# Mutating an antibody Fv against a PilT protein domain protein

The target is a PilT protein domain protein from Thermoproteota.

Target sequence: MSRRGLRLLLDTSFLLPVLGFETSQRVMRALPRLAGHELYYSEISLLEALWKIVKVLRGRPAGDIQRVVEGVQAIRDSMSHAPMTAEAVEQAIRMYMMGHRDMVDNLLYSIALANNLTLLTIDDSLVEFIRRHKLPEEHITTPEEL

Starting Fv, with its heavy (HC) and light (LC) chains each numbered sequentially: VH: EVKLEESGGGLVQPGGSMKLSCAASGFNSNSFVIDWVRQSPEKGLEWVAEILRFGIYIAIHYAESVKGRFTVSRDDSKSSVYLQMNSLRAEDTGIYYCSGGPLEYWGQGTLVTVSA VL: QVVLTQSPGIMSASPGEKVTITCSASSSVGAVYWFQQKPGTSPKLWIYSTSNLASGVPARFRGSGSGTSYSLTISRMEAEDAATYYCQQDFYEPPTFGGGTKLEIK

This is the structural model for those sequences.
Amino acid sequence: MSRRGLRLLLDTSFLLPVLGFETSQRVMRALPRLAGHELYYSEISLLEALWKIVKVLRGRPAGDIQRVVEGVQAIRDSMSHAPMTAEAVEQAIRMYMMGHRDMVDNLLYSIALANNLTLLTIDDSLVEFIRRHKLPEEHITTPEEL
Amino acid sequence: EVKLEESGGGLVQPGGSMKLSCAASGFNSNSFVIDWVRQSPEKGLEWVAEILRFGIYIAIHYAESVKGRFTVSRDDSKSSVYLQMNSLRAEDTGIYYCSGGPLEYWGQGTLVTVSA
Amino acid sequence: QVVLTQSPGIMSASPGEKVTITCSASSSVGAVYWFQQKPGTSPKLWIYSTSNLASGVPARFRGSGSGTSYSLTISRMEAEDAATYYCQQDFYEPPTFGGGTKLEIK
């Protein structure tokens, strides 16, 4: 293998395509580069994805719901689960108290840290927060670094 | 071990058709990408098409220069990707590579010559 | 589409000489990739994500840059480094390659 293999925890943006929803070109163009890495998911990201999806699905045919169900099954069958541990909860709360108010992002980063994974995200403000507060940068990455 | 091998190249007249094969083994069945890239003295390396699988998401994309004339397909049972080329033109002449990873693993290439 | 312009198109370097090859993008990209190709062979991934050396690439190679300006540098030219080098971007569809730089040994 010519490239370093990573253990990637996918943020919500990277799970949406599996559930049938296209996102930004930054995410969609990066999907090929996920090949060769170990992929992890958190149920926190699934919950966030479902909130976004139900707002789009309002008034749509039941067939669209079935595609989402199949996508969730595919995620559970093809990716490894990253559990929310007590250590991750503590770290996420500390990030909130340090000024980062997006608890989904706080939890995802903290789950990655506690499980020795690397969070893949397009949230540049989260990346900047991690760097500014000198939190471990080896547990967060962006598509540009793949 | 990842292994890629192209086949099916040769001589063809303008307007003709040809089908290339890419035998691709050693890839993760849940997440893979195969690109067709061609090379000629006039244009250098040129991306032609891509098939991506990411979970249940499948996408196929084509370069504008080949859209409508070329079709990518996959046969999972044979671990193969195909490039069907129709309405061939002189400018389609070149060495065609299949590549995976993306662009990390390359086959040896197969020569396609489009000439009257 | 994003056009990648490599400079120079052809160059020669003596053993031990520092070599720099440039890749200029028509609009800002997030990273570039570099490929080495020798006659009669397939391209090889050489540098990924701007600055990471692919497995087996000698430490004398370095990649750098950001935005629209990228480079590949060889600190001390070796005979085996004679090859054609291509840069590539895959952040905007379609993925595009530079025109190549043919590097020859004197």

All structures and outcomes described here are computed predictions about the interface, not measurements.

## HC serine 31 to asparagine and LC tyrosine 48 to histidine

HC Ser31, in CDR-H1, only grazes the target's Leu34 and Ala35. LC Tyr48, a framework residue, packs against target Arg3 and hydrogen-bonds to the Arg4 backbone. The variant is predicted to bind better than the starting design and becomes the incumbent, the best so far.

HC Asn31 hydrogen-bonds to the target's Leu34 backbone, while LC His48 keeps the Arg3 contact and bonds to the Met1 backbone. The longer reach of the asparagine amide may contribute, but the two mutations share the credit.

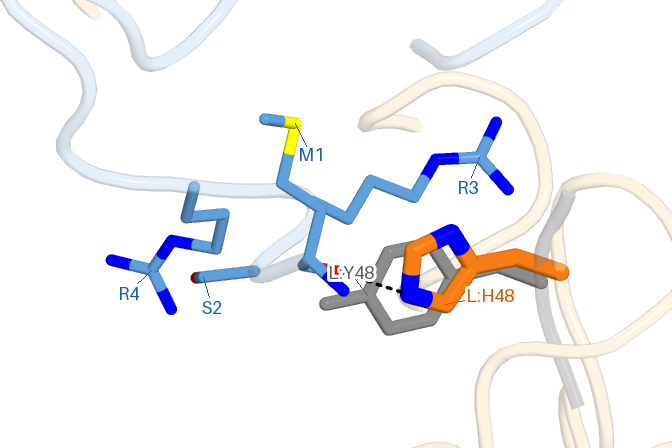
LC tyrosine 48 to histidine beside target Met1 to Arg4, with the old side chain gray, the new one orange and target residues blue. These views use one predicted model apiece and draw its polar contacts as dashes; the text goes by what most predictions agree on, which may be fewer bonds.

## HC asparagine 31 to isoleucine

HC Asn31 holds the target's Leu34 backbone through a hydrogen bond. Isoleucine here is expected to hurt, and asparagine stays.

HC Ile31 packs against target Ala35, Leu39, Ser78 and Met79, but its side chain cannot hydrogen-bond, and HC Glu50 loses its salt bridge to target Arg29. The added packing apparently fails to repay these polar losses.

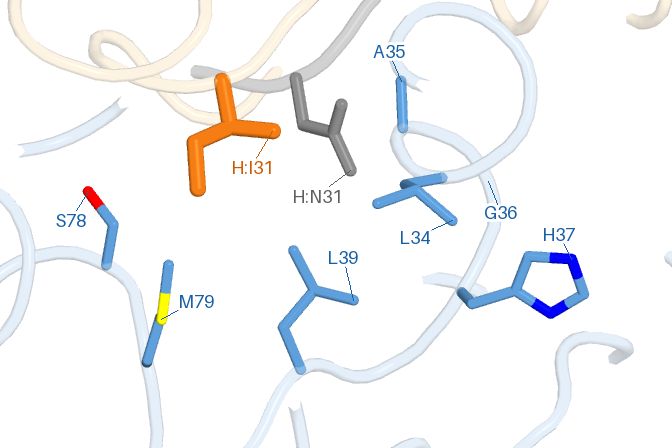
HC asparagine 31 to isoleucine, with target Leu34, Ala35, Leu39, Ser78 and Met79.

## HC isoleucine 56 to methionine and LC tyrosine 33 to phenylalanine

HC Ile56, in CDR-H2, lies along the target helix bearing Arg67, Glu70, Gly71 and Ala74. LC Tyr33, in CDR-L1, touches target Arg3 and hydrogen-bonds to Arg33 and the Leu146 backbone. This variant is predicted to bind far worse and is discarded.

No reliable binding arrangement emerges. Phenylalanine lacks the hydrogen-bonding hydroxyl and methionine is more flexible than isoleucine, so either could be responsible.

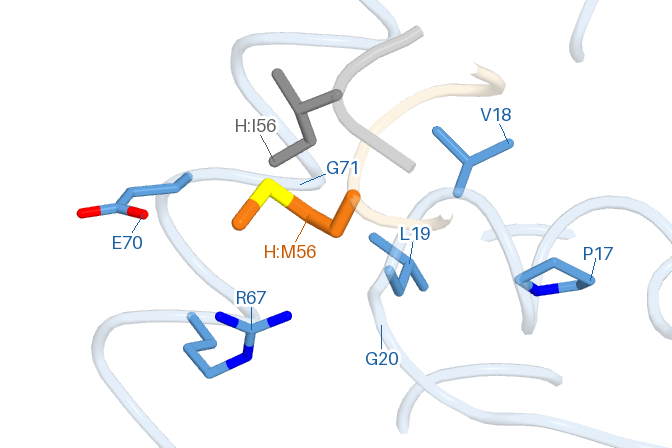
HC isoleucine 56 to methionine, near target Val18, Arg67, Glu70 and Gly71.

## HC valine 33 to threonine and LC serine 49 to arginine

HC Val33 rests on target Pro32. LC Ser49, in CDR-L2, hydrogen-bonds to the target's Glu144 backbone and touches Glu145. Together the mutations are predicted to diminish binding sharply, and neither is kept.

The complex cannot be modelled with confidence. Arginine may be too bulky despite the nearby acidic residues, or threonine too polar for the proline ring.

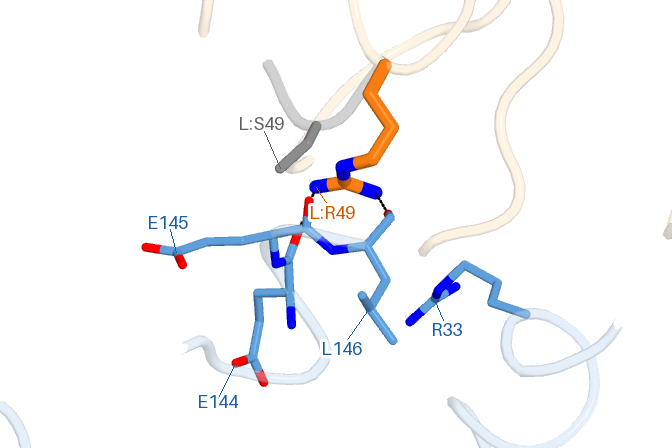
LC serine 49 to arginine, with target Arg33, Glu144, Glu145 and Leu146.

## HC phenylalanine 54 to alanine and HC glycine 101 to phenylalanine

HC Phe54 sits among the target's hydrophobic Leu10, Val18, Leu31, Leu34, Leu39 and Met79. HC Gly101, in CDR-H3, brushes target Arg3, Pro32 and Ala35. The pair is expected to hurt greatly, so the incumbent stands.

The placement of the Fv becomes uncertain. Plausibly, alanine leaves the hydrophobic pocket empty, the new ring crowds CDR-H3, or both.

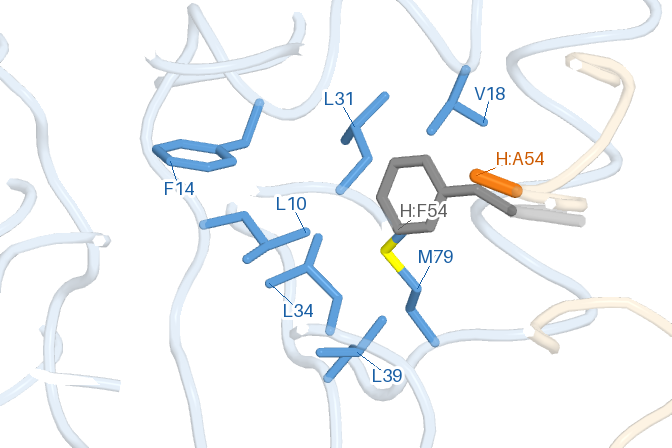
HC phenylalanine 54 to alanine, among target Leu10, Phe14, Val18, Leu31, Leu34, Leu39 and Met79.

## LC glutamate 93 to leucine

LC Glu93, in CDR-L3, makes only marginal contact with target Gln25 and Arg29. Leucine is predicted to boost binding and joins the incumbent.

LC Leu93 packs against target Arg29. The glutamate forms no salt bridge there, so a nonpolar side chain, able to lie along the arginine's aliphatic stem, probably makes better use of the position.

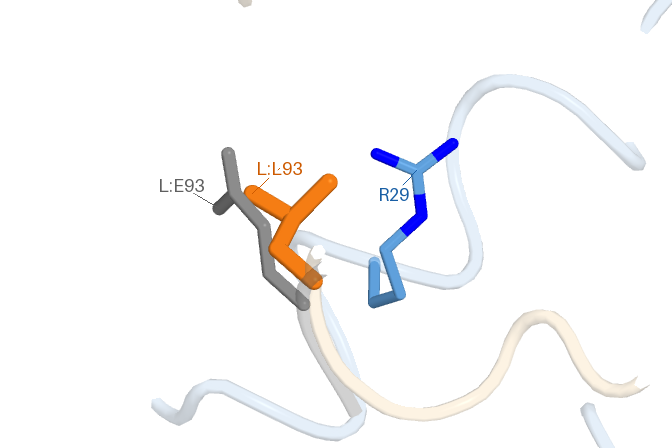
LC glutamate 93 to leucine, beside target Arg29.

## HC asparagine 30 to arginine and LC serine 49 to threonine

HC Asn30 touches target Ser78, while LC Ser49 meets the Glu144 backbone and Glu145. Much worse binding is predicted for this variant, which is set aside.

HC Arg30 only skims target Asp77 and Ser78. LC Thr49 packs against target Glu145 and Leu146 and bonds to the Leu146 backbone instead. CDR-H2 also loses contact with target Leu10, Pro17 and Ala74, suggesting that one or both larger side chains disturb the fit.

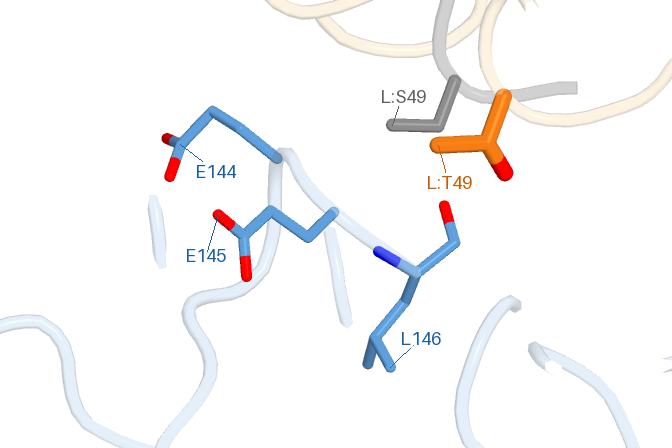
LC serine 49 to threonine, with target Glu144, Glu145 and Leu146.

## LC leucine 93 to tyrosine

LC Leu93 lies against target Arg29. With tyrosine, the Fv is predicted to bind worse, so leucine remains.

LC Tyr93 scarcely reaches target Gln25 and Arg29, and a new salt bridge from HC Glu104 to target Arg4 does not compensate. Of the residues tried here, only leucine seems shaped to pack against the arginine.

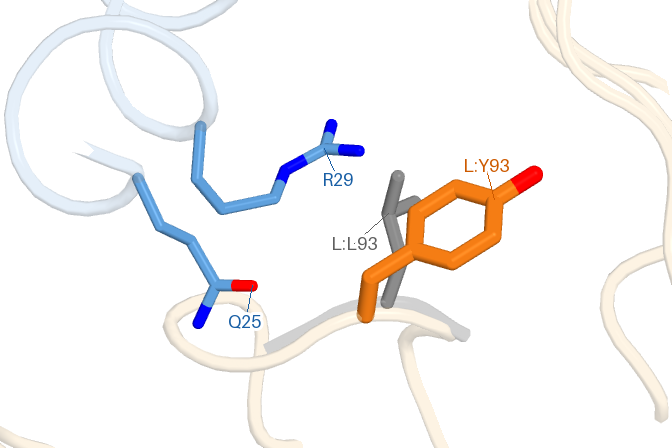
LC leucine 93 to tyrosine, near target Gln25 and Arg29.

## HC glycine 55 to leucine

HC Gly55, in CDR-H2, has no consistent contact with the target. The mutation is expected to help and is carried forward.

HC Leu55 packs against target Val18, Ala74, Ile75, Ser78 and Met79. It likely buries a largely hydrophobic patch that glycine leaves open, outweighing the contacts that HC Asn30 and HC Phe54 give up with Ser78 and Met79.

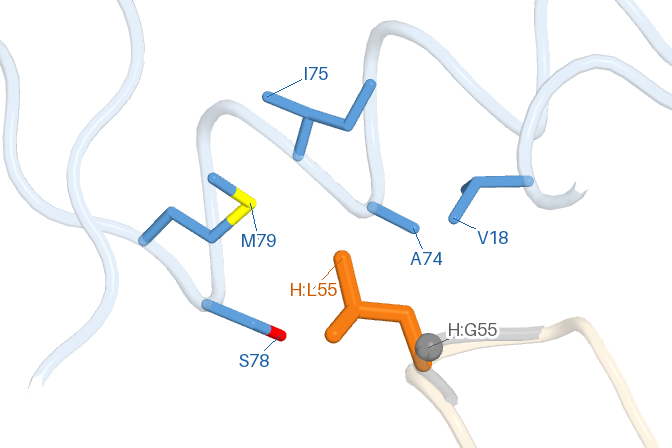
HC glycine 55 to leucine, with target Val18, Ala74, Ile75, Ser78 and Met79.

## HC phenylalanine 54 to alanine and LC aspartate 90 to glutamate

HC Phe54 occupies the pocket of target Leu10, Val18, Leu31, Leu34 and Leu39. LC Asp90 forms a salt bridge with target Arg29, and its backbone hydrogen-bonds to Arg33. The combination is predicted to diminish binding severely and is dropped.

The Fv shifts, leaving HC Ala54 in faint contact with target Pro17, Val18 and Leu31. LC Glu90 retains the salt bridge but not the Arg33 bond. Both variants containing the alanine fare badly, which points to the vacated pocket, although neither isolates it.

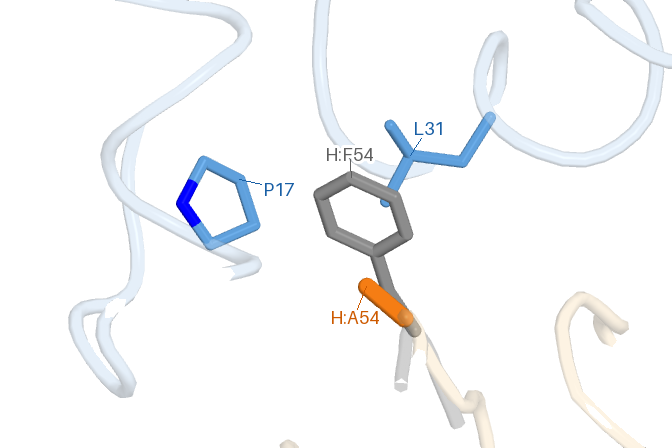
HC phenylalanine 54 to alanine near target Pro17 and Leu31, with the old binder superposed on the new pose.

## HC leucine 103 to glutamate and LC serine 49 to asparagine

HC Leu103 makes no lasting target contact. LC Ser49 now hydrogen-bonds to the backbone of target Glu144 and Glu145. These mutations are expected to hurt badly, leaving the incumbent in place.

HC Glu103 finds no target partner either, while LC Asn49 adds a bond to the target's Leu146 backbone. However, LC Tyr33 loses its own bond there, and HC Pro102 leaves target Pro32 and Arg33. The glutamate may unsettle CDR-H3, or the asparagine may displace the tyrosine.

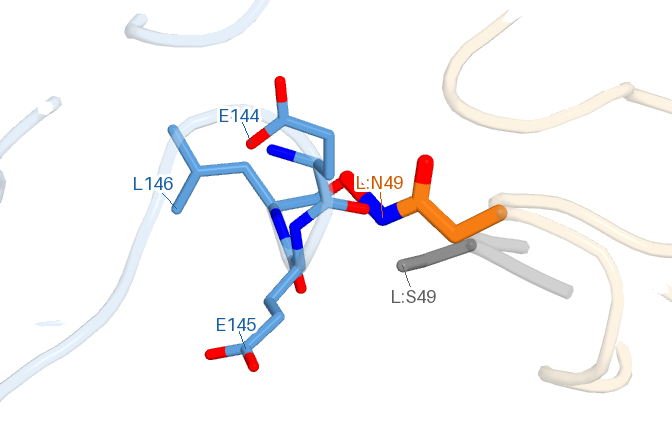
LC serine 49 to asparagine, with target Glu144, Glu145 and Leu146.

## HC leucine 55 to isoleucine

HC Leu55 covers target Val18, Ala74, Ile75, Ser78 and Met79. Isoleucine leaves predicted binding essentially unchanged, and leucine is retained.

HC Ile55 reaches the same residues except Ile75. The patch appears to need aliphatic bulk more than a particular branching pattern.

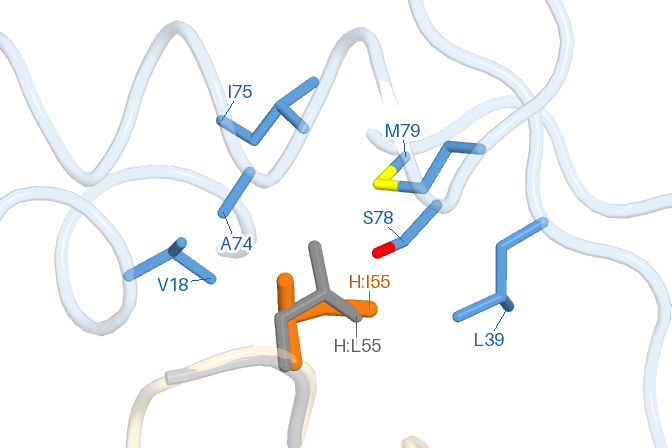
HC leucine 55 to isoleucine, with target Val18, Leu39, Ala74, Ile75, Ser78 and Met79.

## HC asparagine 31 to glycine and HC valine 33 to isoleucine

HC Asn31 bonds to the target's Leu34 backbone, and HC Val33 touches Pro32. The variant is predicted to bind worse and goes no further.

HC Gly31 merely brushes target Pro32 and Ala35, while HC Ile33 contacts Arg29 as well as Pro32. The Fv shifts, and CDR-H2 loses some packing. The missing hydrogen bond is again a plausible cause, though the bulkier isoleucine may contribute.

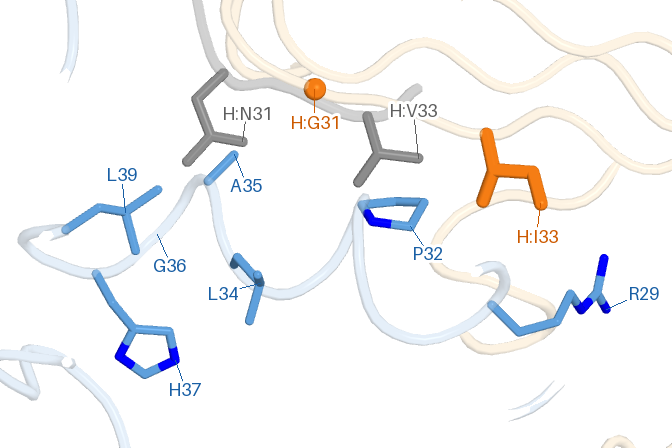
HC asparagine 31 to glycine and HC valine 33 to isoleucine, near target Arg29, Pro32, Leu34 and Ala35.

## HC leucine 55 to glycine and HC glycine 101 to asparagine

HC Leu55 fills the patch around target Ile75 and Met79, whereas HC Gly101 hardly meets Pro32 and Ala35. Changing both is predicted to diminish binding, and the incumbent holds.

HC Asn101 packs against target Ala35, but HC Gly55 has no stable contact. Since leucine alone is predicted to improve on glycine, uncovering the patch probably explains at least part of the decline.

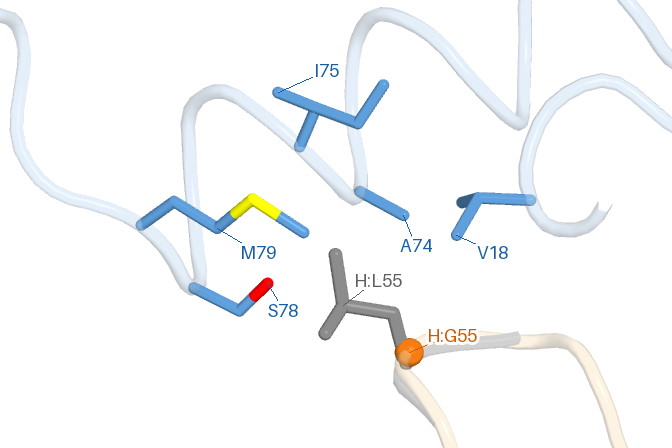
HC leucine 55 to glycine, with target Val18, Ala74, Ile75, Ser78 and Met79.

## LC tyrosine 92 to threonine

LC Tyr92 leans on target Gln25. Threonine is expected neither to help nor to hurt appreciably, and is not adopted.

LC Thr92 only grazes target Gln25 and Arg29, suggesting that the ring's contact contributes little.

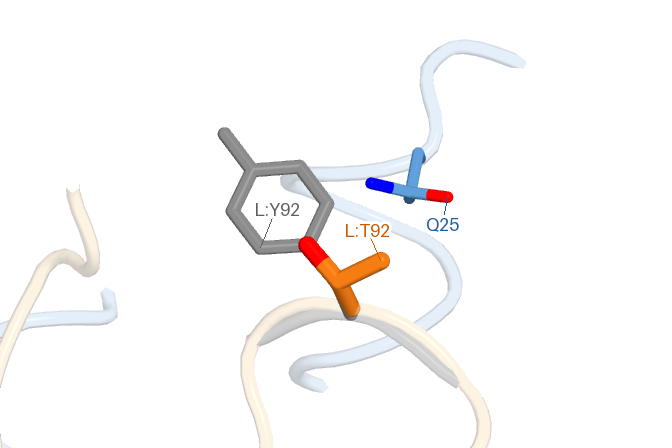
LC tyrosine 92 to threonine, beside target Gln25.

## HC proline 102 to leucine

HC Pro102, in CDR-H3, packs against target Pro32 and Arg33. Leucine is expected to hurt, so proline stays.

HC Leu102 touches the same residues, and the contacts therefore do not explain the result. Proline may help by stiffening the loop.

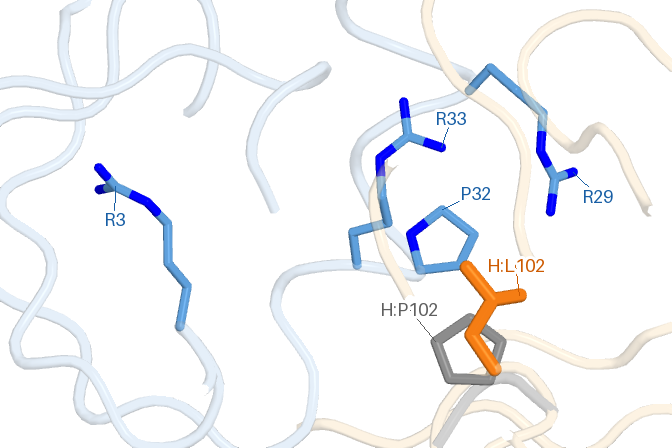
HC proline 102 to leucine, with target Arg3, Arg29, Pro32 and Arg33.

## The final design and what the target favors

The best design combines HC serine 31 to asparagine, HC glycine 55 to leucine, LC tyrosine 48 to histidine and LC glutamate 93 to leucine. It is predicted to bind far better than the starting Fv, with a confidently modelled interface.

Final sequence: VH: EVKLEESGGGLVQPGGSMKLSCAASGFNSNNFVIDWVRQSPEKGLEWVAEILRFLIYIAIHYAESVKGRFTVSRDDSKSSVYLQMNSLRAEDTGIYYCSGGPLEYWGQGTLVTVSA VL: QVVLTQSPGIMSASPGEKVTITCSASSSVGAVYWFQQKPGTSPKLWIHSTSNLASGVPARFRGSGSGTSYSLTISRMEAEDAATYYCQQDFYLPPTFGGGTKLEIK

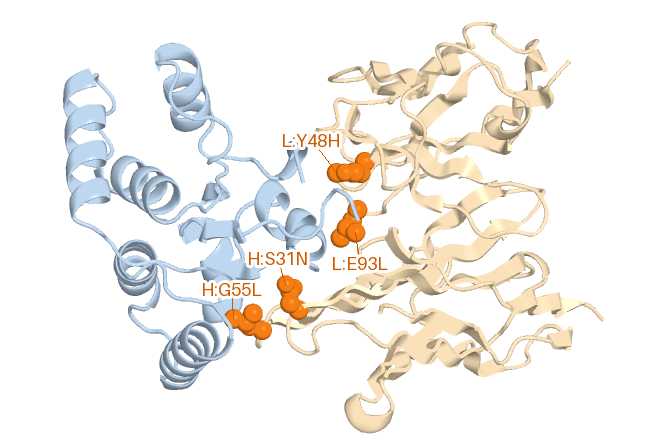
The final complex, with the target pale blue, the binder pale orange and the side chains that differ from the start as orange spheres.

The predictions favor a hydrophobic CDR-H2, with phenylalanine at HC 54 in the target pocket around Leu31 and Leu34, and leucine or isoleucine at HC 55 against Val18, Ala74 and Met79. Beside this core, they favor asparagine at HC 31 for the target's Leu34 backbone and proline at HC 102 against Pro32 and Arg33. Target Arg29 is best served by leucine at LC 93, alongside salt bridges from HC Glu50 and LC Asp90. LC His48 meets the target's N-terminus, while LC Tyr33 and LC Ser49 hydrogen-bond to its C-terminal backbone. LC 92 tolerates a smaller residue.

The predictions argue against shrinking HC 54 or HC 55, removing the amide at HC 31, replacing HC Pro102 with leucine, and placing glutamate or tyrosine at LC 93. Enlarging LC Ser49 also looks risky, although that evidence, like the evidence for HC 54, comes only from paired mutations.